The target is the Ig kappa-b4 chain C region.

Target sequence: DPVAPTVLIFPPAADQVATGTVTIVCVANKYFPDVTVTWEVDGTTQTTGIENSKTPQNSADCTYNLSSTLTLTSTQYNSHKEYTCKVTQGTTSVVQSFNRGDC

Starting nanobody, numbered sequentially along the chain: QVQLQESGGGLVQAGGSLRLSCAASGSFRSIFRDGWYRQAPGKQRELVAAINSRGDTTYANSVKGRFTISRDNAANTVYLQMNSLKPEDTAVYYCNVIVYDLRGIGLEYWGQGTQVTVSS

Backbone model:
């Protein structure tokens, strides 16, 4: 019955960083039961700048999809290295991360 | 799966030193980040130090200059050298790792915790 999410993280576009505001996107797809999304920057949990959007439950398989965005200033973004999206379902956490500047 | 074994905690007088170790074992492709967190009674768990796969380190302001995180890649072991310990460092210290498993999926694991007590 439980379905673990597939988690993807999308670094900000390079031209967005130049504009002064950065949005990082995390997607959790096809999961049941519900999940909690946590953002960490250099290992520190973020409490502001987060917006989540969850789809209605799919009637055929009872699953959800969720997108979560973390919005930062370009100065904040350039001051840190590790960006992590953590999606927790029960006691299991599925994570996606990137280091700023990695190819 | 991955197992974490913490060691090195205990009772120490203020001004003393301890070295915590966390050894990772099990099946995984690579480690993305190792970290040490701590939780004092009645407080939220907080980051103490982290080290990523490139060797970049992060420290909480309260421990900067006193604590050092390091990693032995051959032993899959992360260390926290804690010097100039203060009573306010008293807490349960938890090892935390983010790994990529054999399929490339990112997973987070926590140790069971080791008690550090600093007496005045």
């Amino acid at each position: 019955d439980p379905v673990a999410p597939t988690v993807l993280i999308f670094p900000p576009a390079a031209d967005q960083v130049a504009t002064g505001t950065v949005t990082i996107v995390c997607v959790a797809n096809k999961y049941f039961p519900d999940v909690t999304v946590t953002w960490e920057v250099d290992g520190t949990t973020q409490t502001t700048g987060i917006e989540n959007s969850k789809t209605p439950q799919n009637s055929a398989d009872c699953t959800y999809n969720l997108s979560s965005t973390l919005t930062l200033t370009s100065t904040q973004y350039n001051s840190h290295k590790e960006y992590t999206c953590k999606v927790t379902q029960g006691t299991t956490s599925v994570v996606q991360s990137f280091n700023r500047g990695d190819c | 799966q991955v197992q974490l074994q913490e060691s090195g905690g205990g009772l120490v007088q203020a001004g003393g030193s301890l070295r915590l170790s966390c050894a990772a074992s099990g099946s995984f492709r690579s480690i993305f980040r190792d970290g040490w967190y701590r939780q004092a009674p009645g407080k939220q768990r907080e980051l103490v130090a982290a080290i990523n796969s490139r060797g970049d380190t992060t420290y909480a302001n309260s421990v900067k200059g006193r604590f050092t995180i390091s990693r032995d890649n051959a032993a899959n072991t992360v260390y926290l050298q804690m010097n100039s310990l203060k009573p306010e460092d008293t807490a349960v210290y938890y090892c935390n790792v983010i790994v990529y498993d054999l399929r490339g999926i990112g997973l987070e694991y926590w140790g069971q915790g080791t008690q550090v007590t600093v007496s005045s």

All structures and binding outcomes here are computed predictions, with no affinity measurements behind them.

The first mutant, F32Y with T58E, was much less likely to bind than the starting nanobody, by the model. In CDR1, F32 had rested against target E82, S97 and N99; in CDR2, T58 had grazed target D42. Glutamate may have been repelled by that aspartate, but the mutant could not be placed reliably.

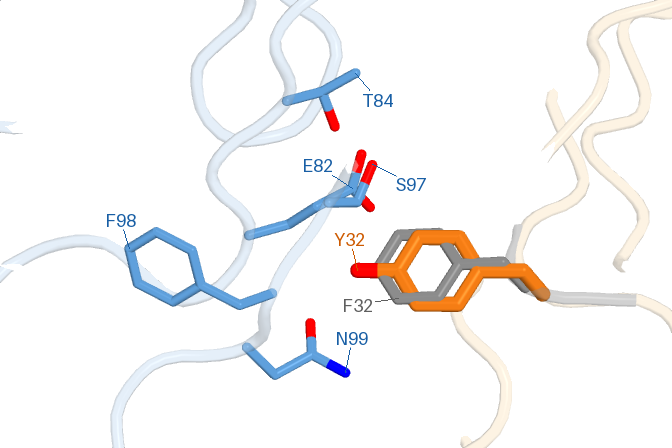
F32Y overlaid on the parent's pose near target E82, S97 and N99, with the old side chain gray, the new one orange and target residues blue. Each close-up shows one of several predicted models, with close polar atoms joined by dashes; the text goes by what most predictions agree on, which may be fewer bonds.

Pairing F32H with D56S lowered the predicted chance of binding. Histidine made position 32 more polar, and serine removed the CDR2 charge that had formed a salt bridge with target K81. With the pose uncertain, neither could be singled out.

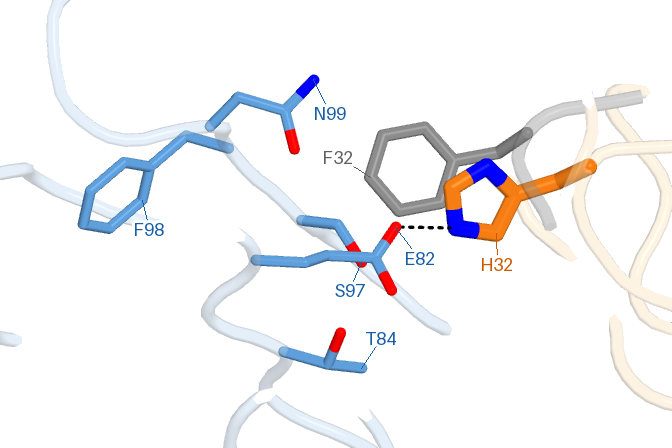
F32H beside target E82, S97 and N99.

F32S with L107H left the modelled likelihood about unchanged. Serine only brushed target E82 and S97, while CDR3 residue 107 traded packing against target V94 for glancing contacts with S93 and V95. Binder R54 settled against target N99, perhaps compensating. Evidently the F32 ring was dispensable.

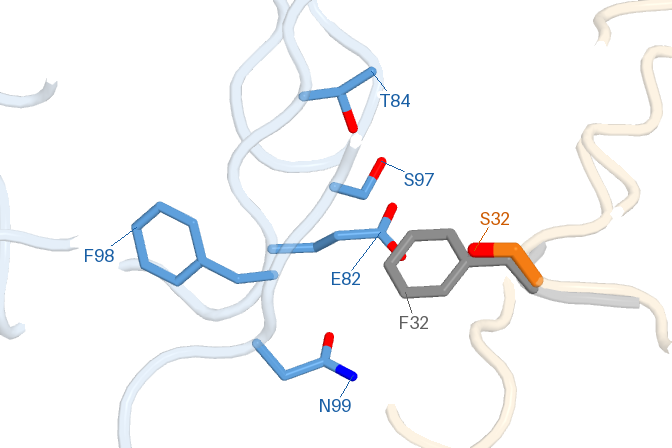
F32S near target E82, S97 and N99.

The CDR3 mutations Y100Q and E108K made binding far less likely in the model. Y100 had only skimmed target S97, but E108 had formed a salt bridge with target K86 and a backbone hydrogen bond with S93. No dependable pose emerged, though a lysine facing K86 plausibly turned attraction into repulsion.

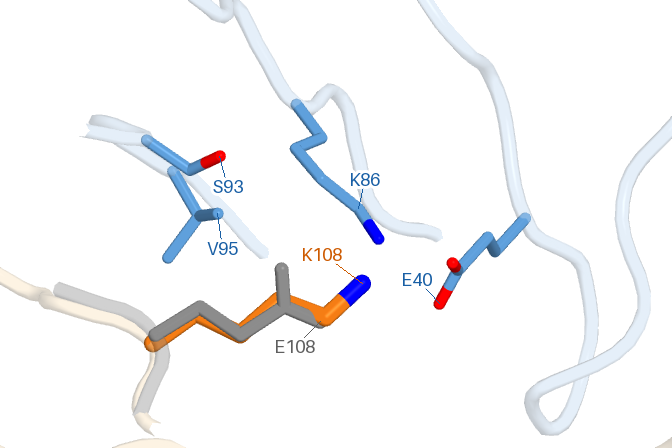
E108K overlaid on the parent's pose near target E40, K86 and S93.

R33H with G106M was also predicted to be much less likely to bind. R33 in CDR1 had bridged target E40 and E82, a role that short, mostly neutral histidine would fill poorly. Methionine added bulk where G106 had hydrogen-bonded to the target V95 backbone. The new arrangement was too uncertain to interpret.

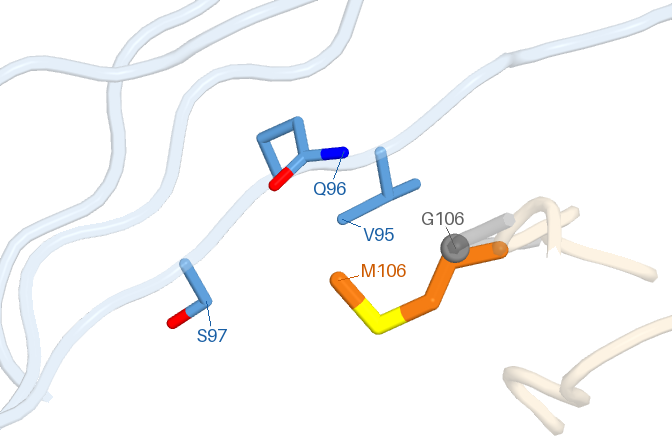
G106M beside target V95, Q96 and S97.

With S53D and D56W, the model rated binding more likely, and this mutant became the parent. CDR2 position 53, previously without a steady partner, gained a hydrogen bond to target N99. Tryptophan gave up the salt bridge to target K81 but spread its ring over K81 and N99, while binder F32 lost its packing against N99. Either mutation could have supplied the gain.

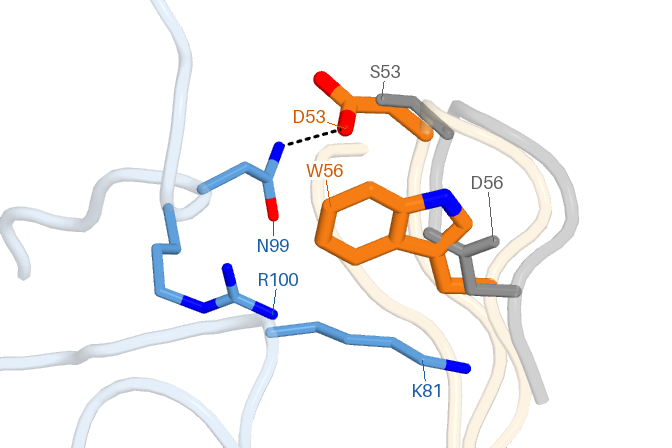
D56W and S53D near target K81, N99 and R100.

F32K with W56D sharply reduced the predicted likelihood of binding. Lysine made only faint contact with target E82 and S97, and the restored aspartate scarcely reached K81. Binder R33 also stopped packing against target E82, and binder N52 lost a hydrogen bond to N99, suggesting a broadly loosened interface.

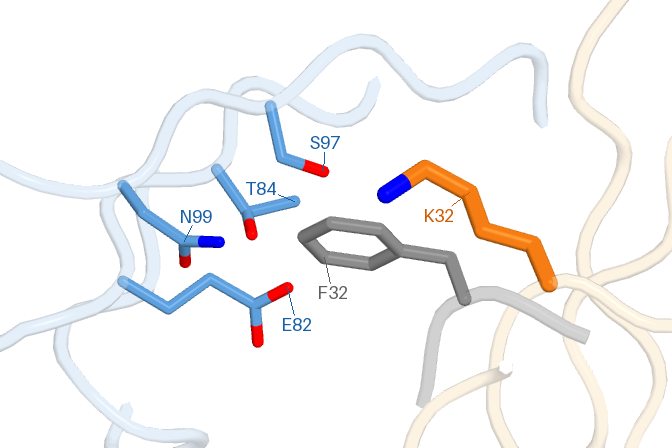
F32K near target E82, S97 and N99.

A mutant carrying F32Y and W56Q was far less likely to bind, by the model, and had no trustworthy pose. Glutamine offered target K81 neither a broad ring nor an opposite charge. Tyrosine 32 had now appeared in two poor mutants, though never alone.

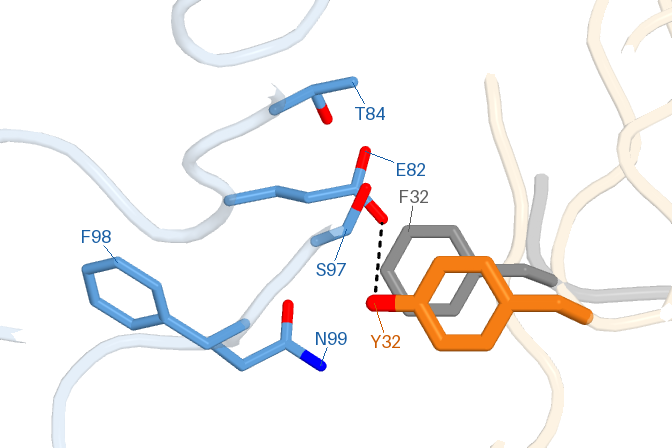
F32Y beside target E82, S97 and N99.

Combining W56D with T58F raised the modelled chance of binding, and both were carried forward. D56 recovered its salt bridge with target K81. Whereas threonine had leaned only on target D42, phenylalanine covered D42, K81 and E82. Even charged side chains have nonpolar stems, which probably suited the flat ring.

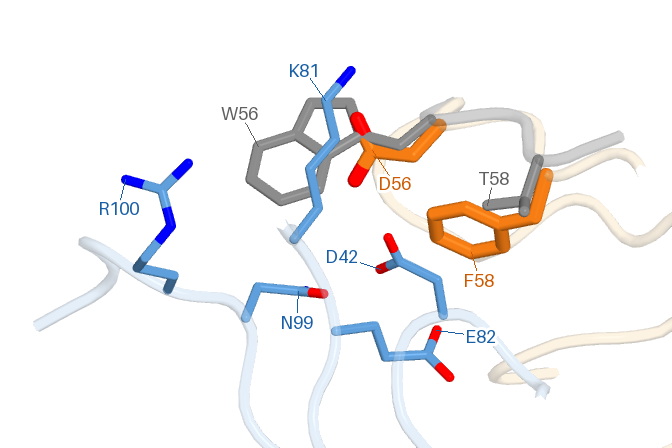
W56D and T58F near target D42, K81 and E82.

F58T with I98R was less likely to bind than this parent, according to the model. Threonine retained just a light touch on target D42. In CDR3, arginine kept isoleucine's contact with target V95 and formed a salt bridge with E40, but sat near positively charged K86. Binder R33 lost its own bridge to E40, so the arginines may have competed.

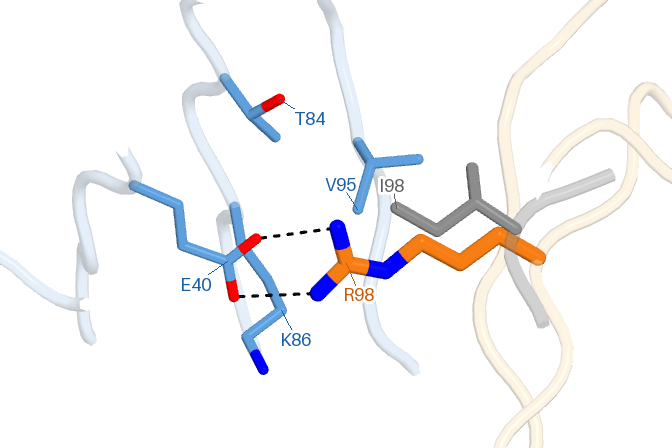
I98R among target E40, T84, K86 and V95.

The CDR1 pair F32L and D34E improved the predicted odds of binding and gave the next parent. Leucine kept the contact with target S97 but released E82, and binder R33 gained a hydrogen bond to target T84. Neither residue at 34 engaged the target steadily. Subtle repositioning of the loop may explain the gain.

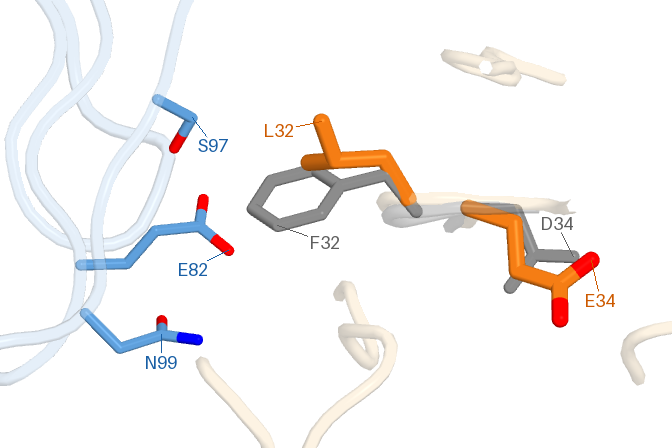
F32L and D34E with target E82, S97 and N99.

Binding became less likely in the model with L32I and Y100F. Isoleucine, branched closer to the backbone, lost target S97, while position 100 had no lasting contact before or after. Binder R33 lost its links to target E40 and T84, and framework Y37 switched its hydrogen bond from the target G43 backbone to E40.

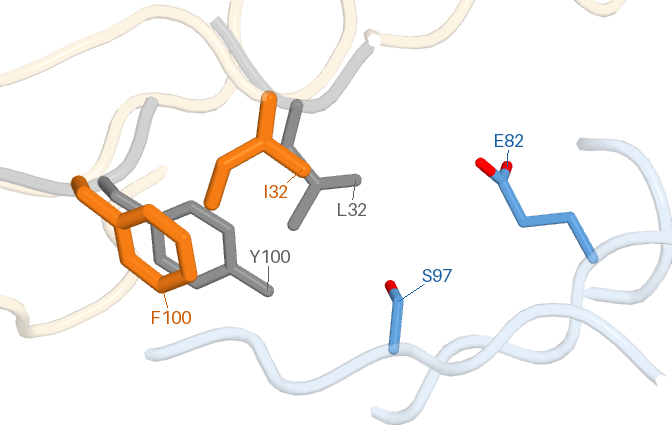
L32I and Y100F with target E82 and S97.

For N52Q with F58R, the computed chance of binding fell steeply. Glutamine preserved the CDR2 hydrogen bonds to target E82 and N99, and arginine formed salt bridges with D42 and E82. However, the ring's packing against K81 and E82 vanished, binder R33 lost target T84, and binder R54 lost its hold on N99 and the R100 backbone. New charge pairs apparently could not offset these losses.

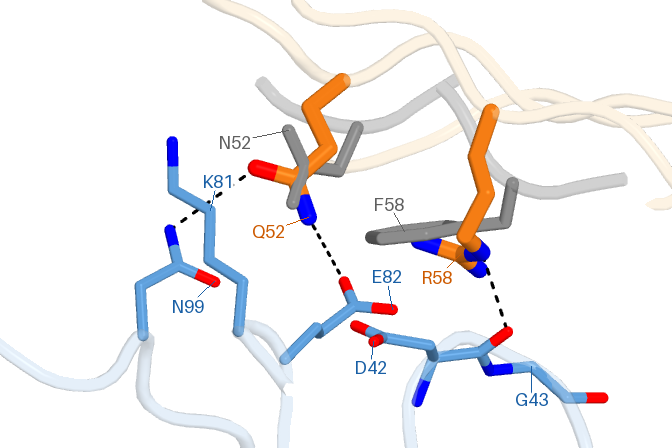
F58R and N52Q near target D42, K81, E82 and N99.

D53S with Y100R was about as likely to bind as the parent, by the model, and was not retained. D53 had by now only grazed target N99, and neither new residue made steady contact. Binder R33 and R54 lost their hydrogen bonds to target T84 and R100 without evident cost, so those bonds seemed optional.

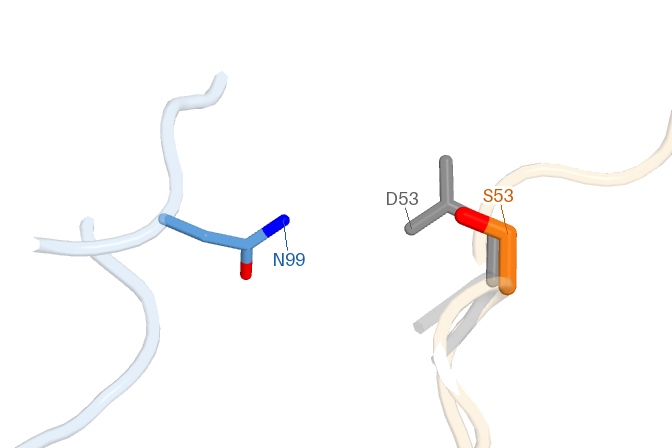
D53S near target N99.

The model judged F58L with G106A less likely to bind. Leucine still lay against target D42 and E82 but no longer covered K81, while alanine kept the backbone bond to V95. Binder R33 again lost target E40 and T84, and binder Y37 moved from G43 to E40.

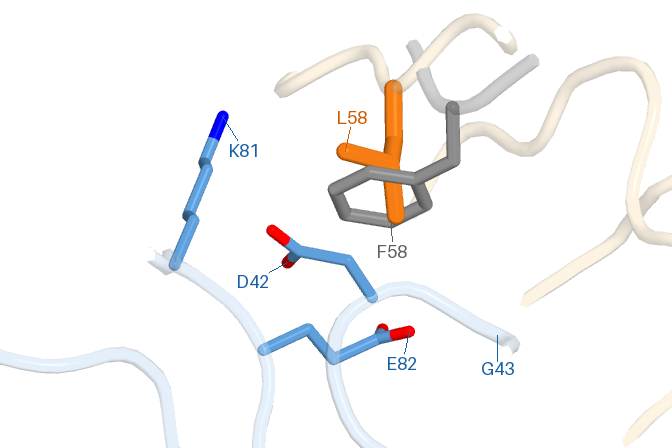
F58L beside target D42, K81 and E82.

F58L with I105L likewise lowered the predicted likelihood. Leucine 58 again missed target K81, and CDR3 residue 105 shifted its slight contact from target V94 to A4, P5 and T6. Binder R33 and Y37 lost the same partners. The shared F58L was the likelier cause, although it was never tested alone.

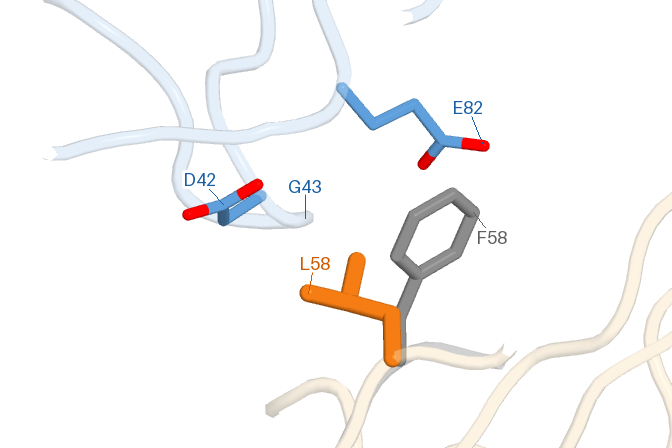
F58L near target D42, G43 and E82, with the parent overlaid on the mutant's pose.

G106Q with L107S made a nanobody much less likely to bind, as modelled. Glutamine kept the backbone bond to target V95 and added packing there, but serine gave up leucine's hydrophobic contact with V94. Binder I105 moved onto V94, while binder R33 lost target E40 and T84. Since histidine had been tolerated at 107, lost hydrophobicity alone was an incomplete explanation.

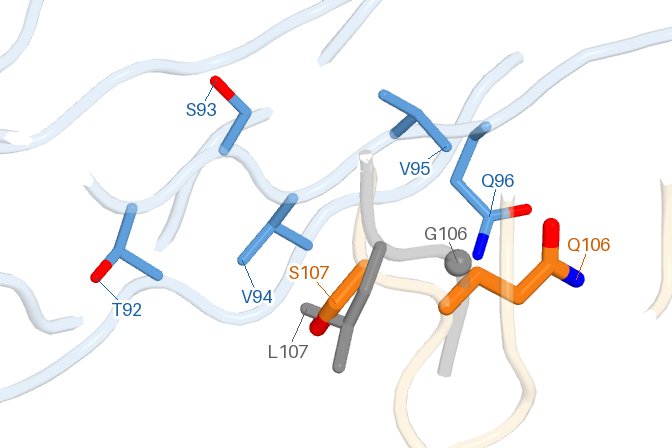
G106Q and L107S along target S93, V94 and V95.

After R33G and D53N, predicted binding was far less likely, and the complex could not be modelled with confidence. Glycine removed the side chain linking target E40, E82 and T84. Because position 53 had already tolerated serine, losing the arginine was the more probable cause.

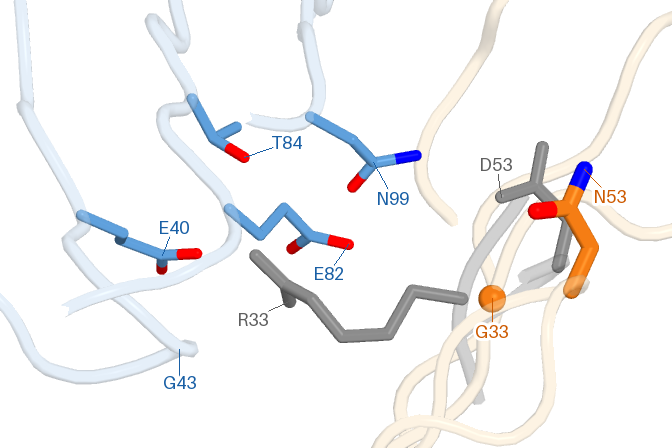
R33G and D53N overlaid on the parent's pose near target E40, E82, T84 and N99.

The best design carried F32L, D34E, S53D and T58F. By the model, it was much more likely to bind than the starting nanobody, and its interface was confidently predicted.

Final sequence: QVQLQESGGGLVQAGGSLRLSCAASGSFRSILREGWYRQAPGKQRELVAAINDRGDTFYANSVKGRFTISRDNAANTVYLQMNSLKPEDTAVYYCNVIVYDLRGIGLEYWGQGTQVTVSS

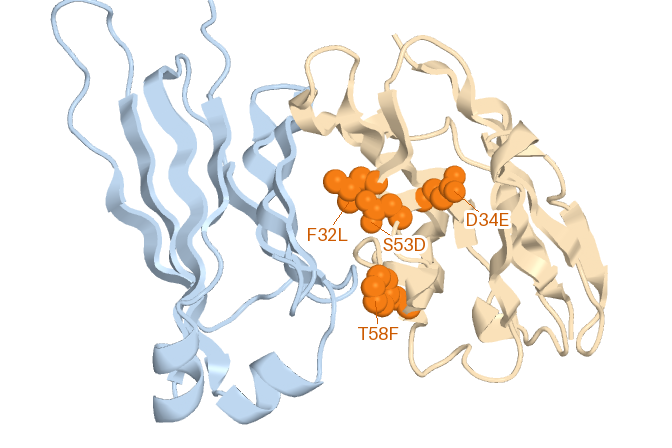
The final complex, with the target pale blue, the binder pale orange and side chains that differ from the start as orange spheres.

Against this target, the predictions favored arginine at binder position 33, bridging target E40 and E82, and phenylalanine at 58, covering D42, K81 and E82. Around these, binder N52 supplied hydrogen bonds to target E82 and N99, R54 paired with D102, and D56 paired with K81, although tryptophan also served at 56. Leucine suited position 32 beside target S97, and framework Y37 and L47 met target G43.

In CDR3, the favored arrangement placed hydrophobic I98 and L107 against target V95 and V94, glycine 106 against the V95 backbone, and acidic E108 opposite K86. The predictions discouraged shortening R33, replacing the ring at 58, enlarging G106, or bringing positive charge toward target K86 from positions 98 or 108. Because mutations came in pairs, these preferences remained inferences.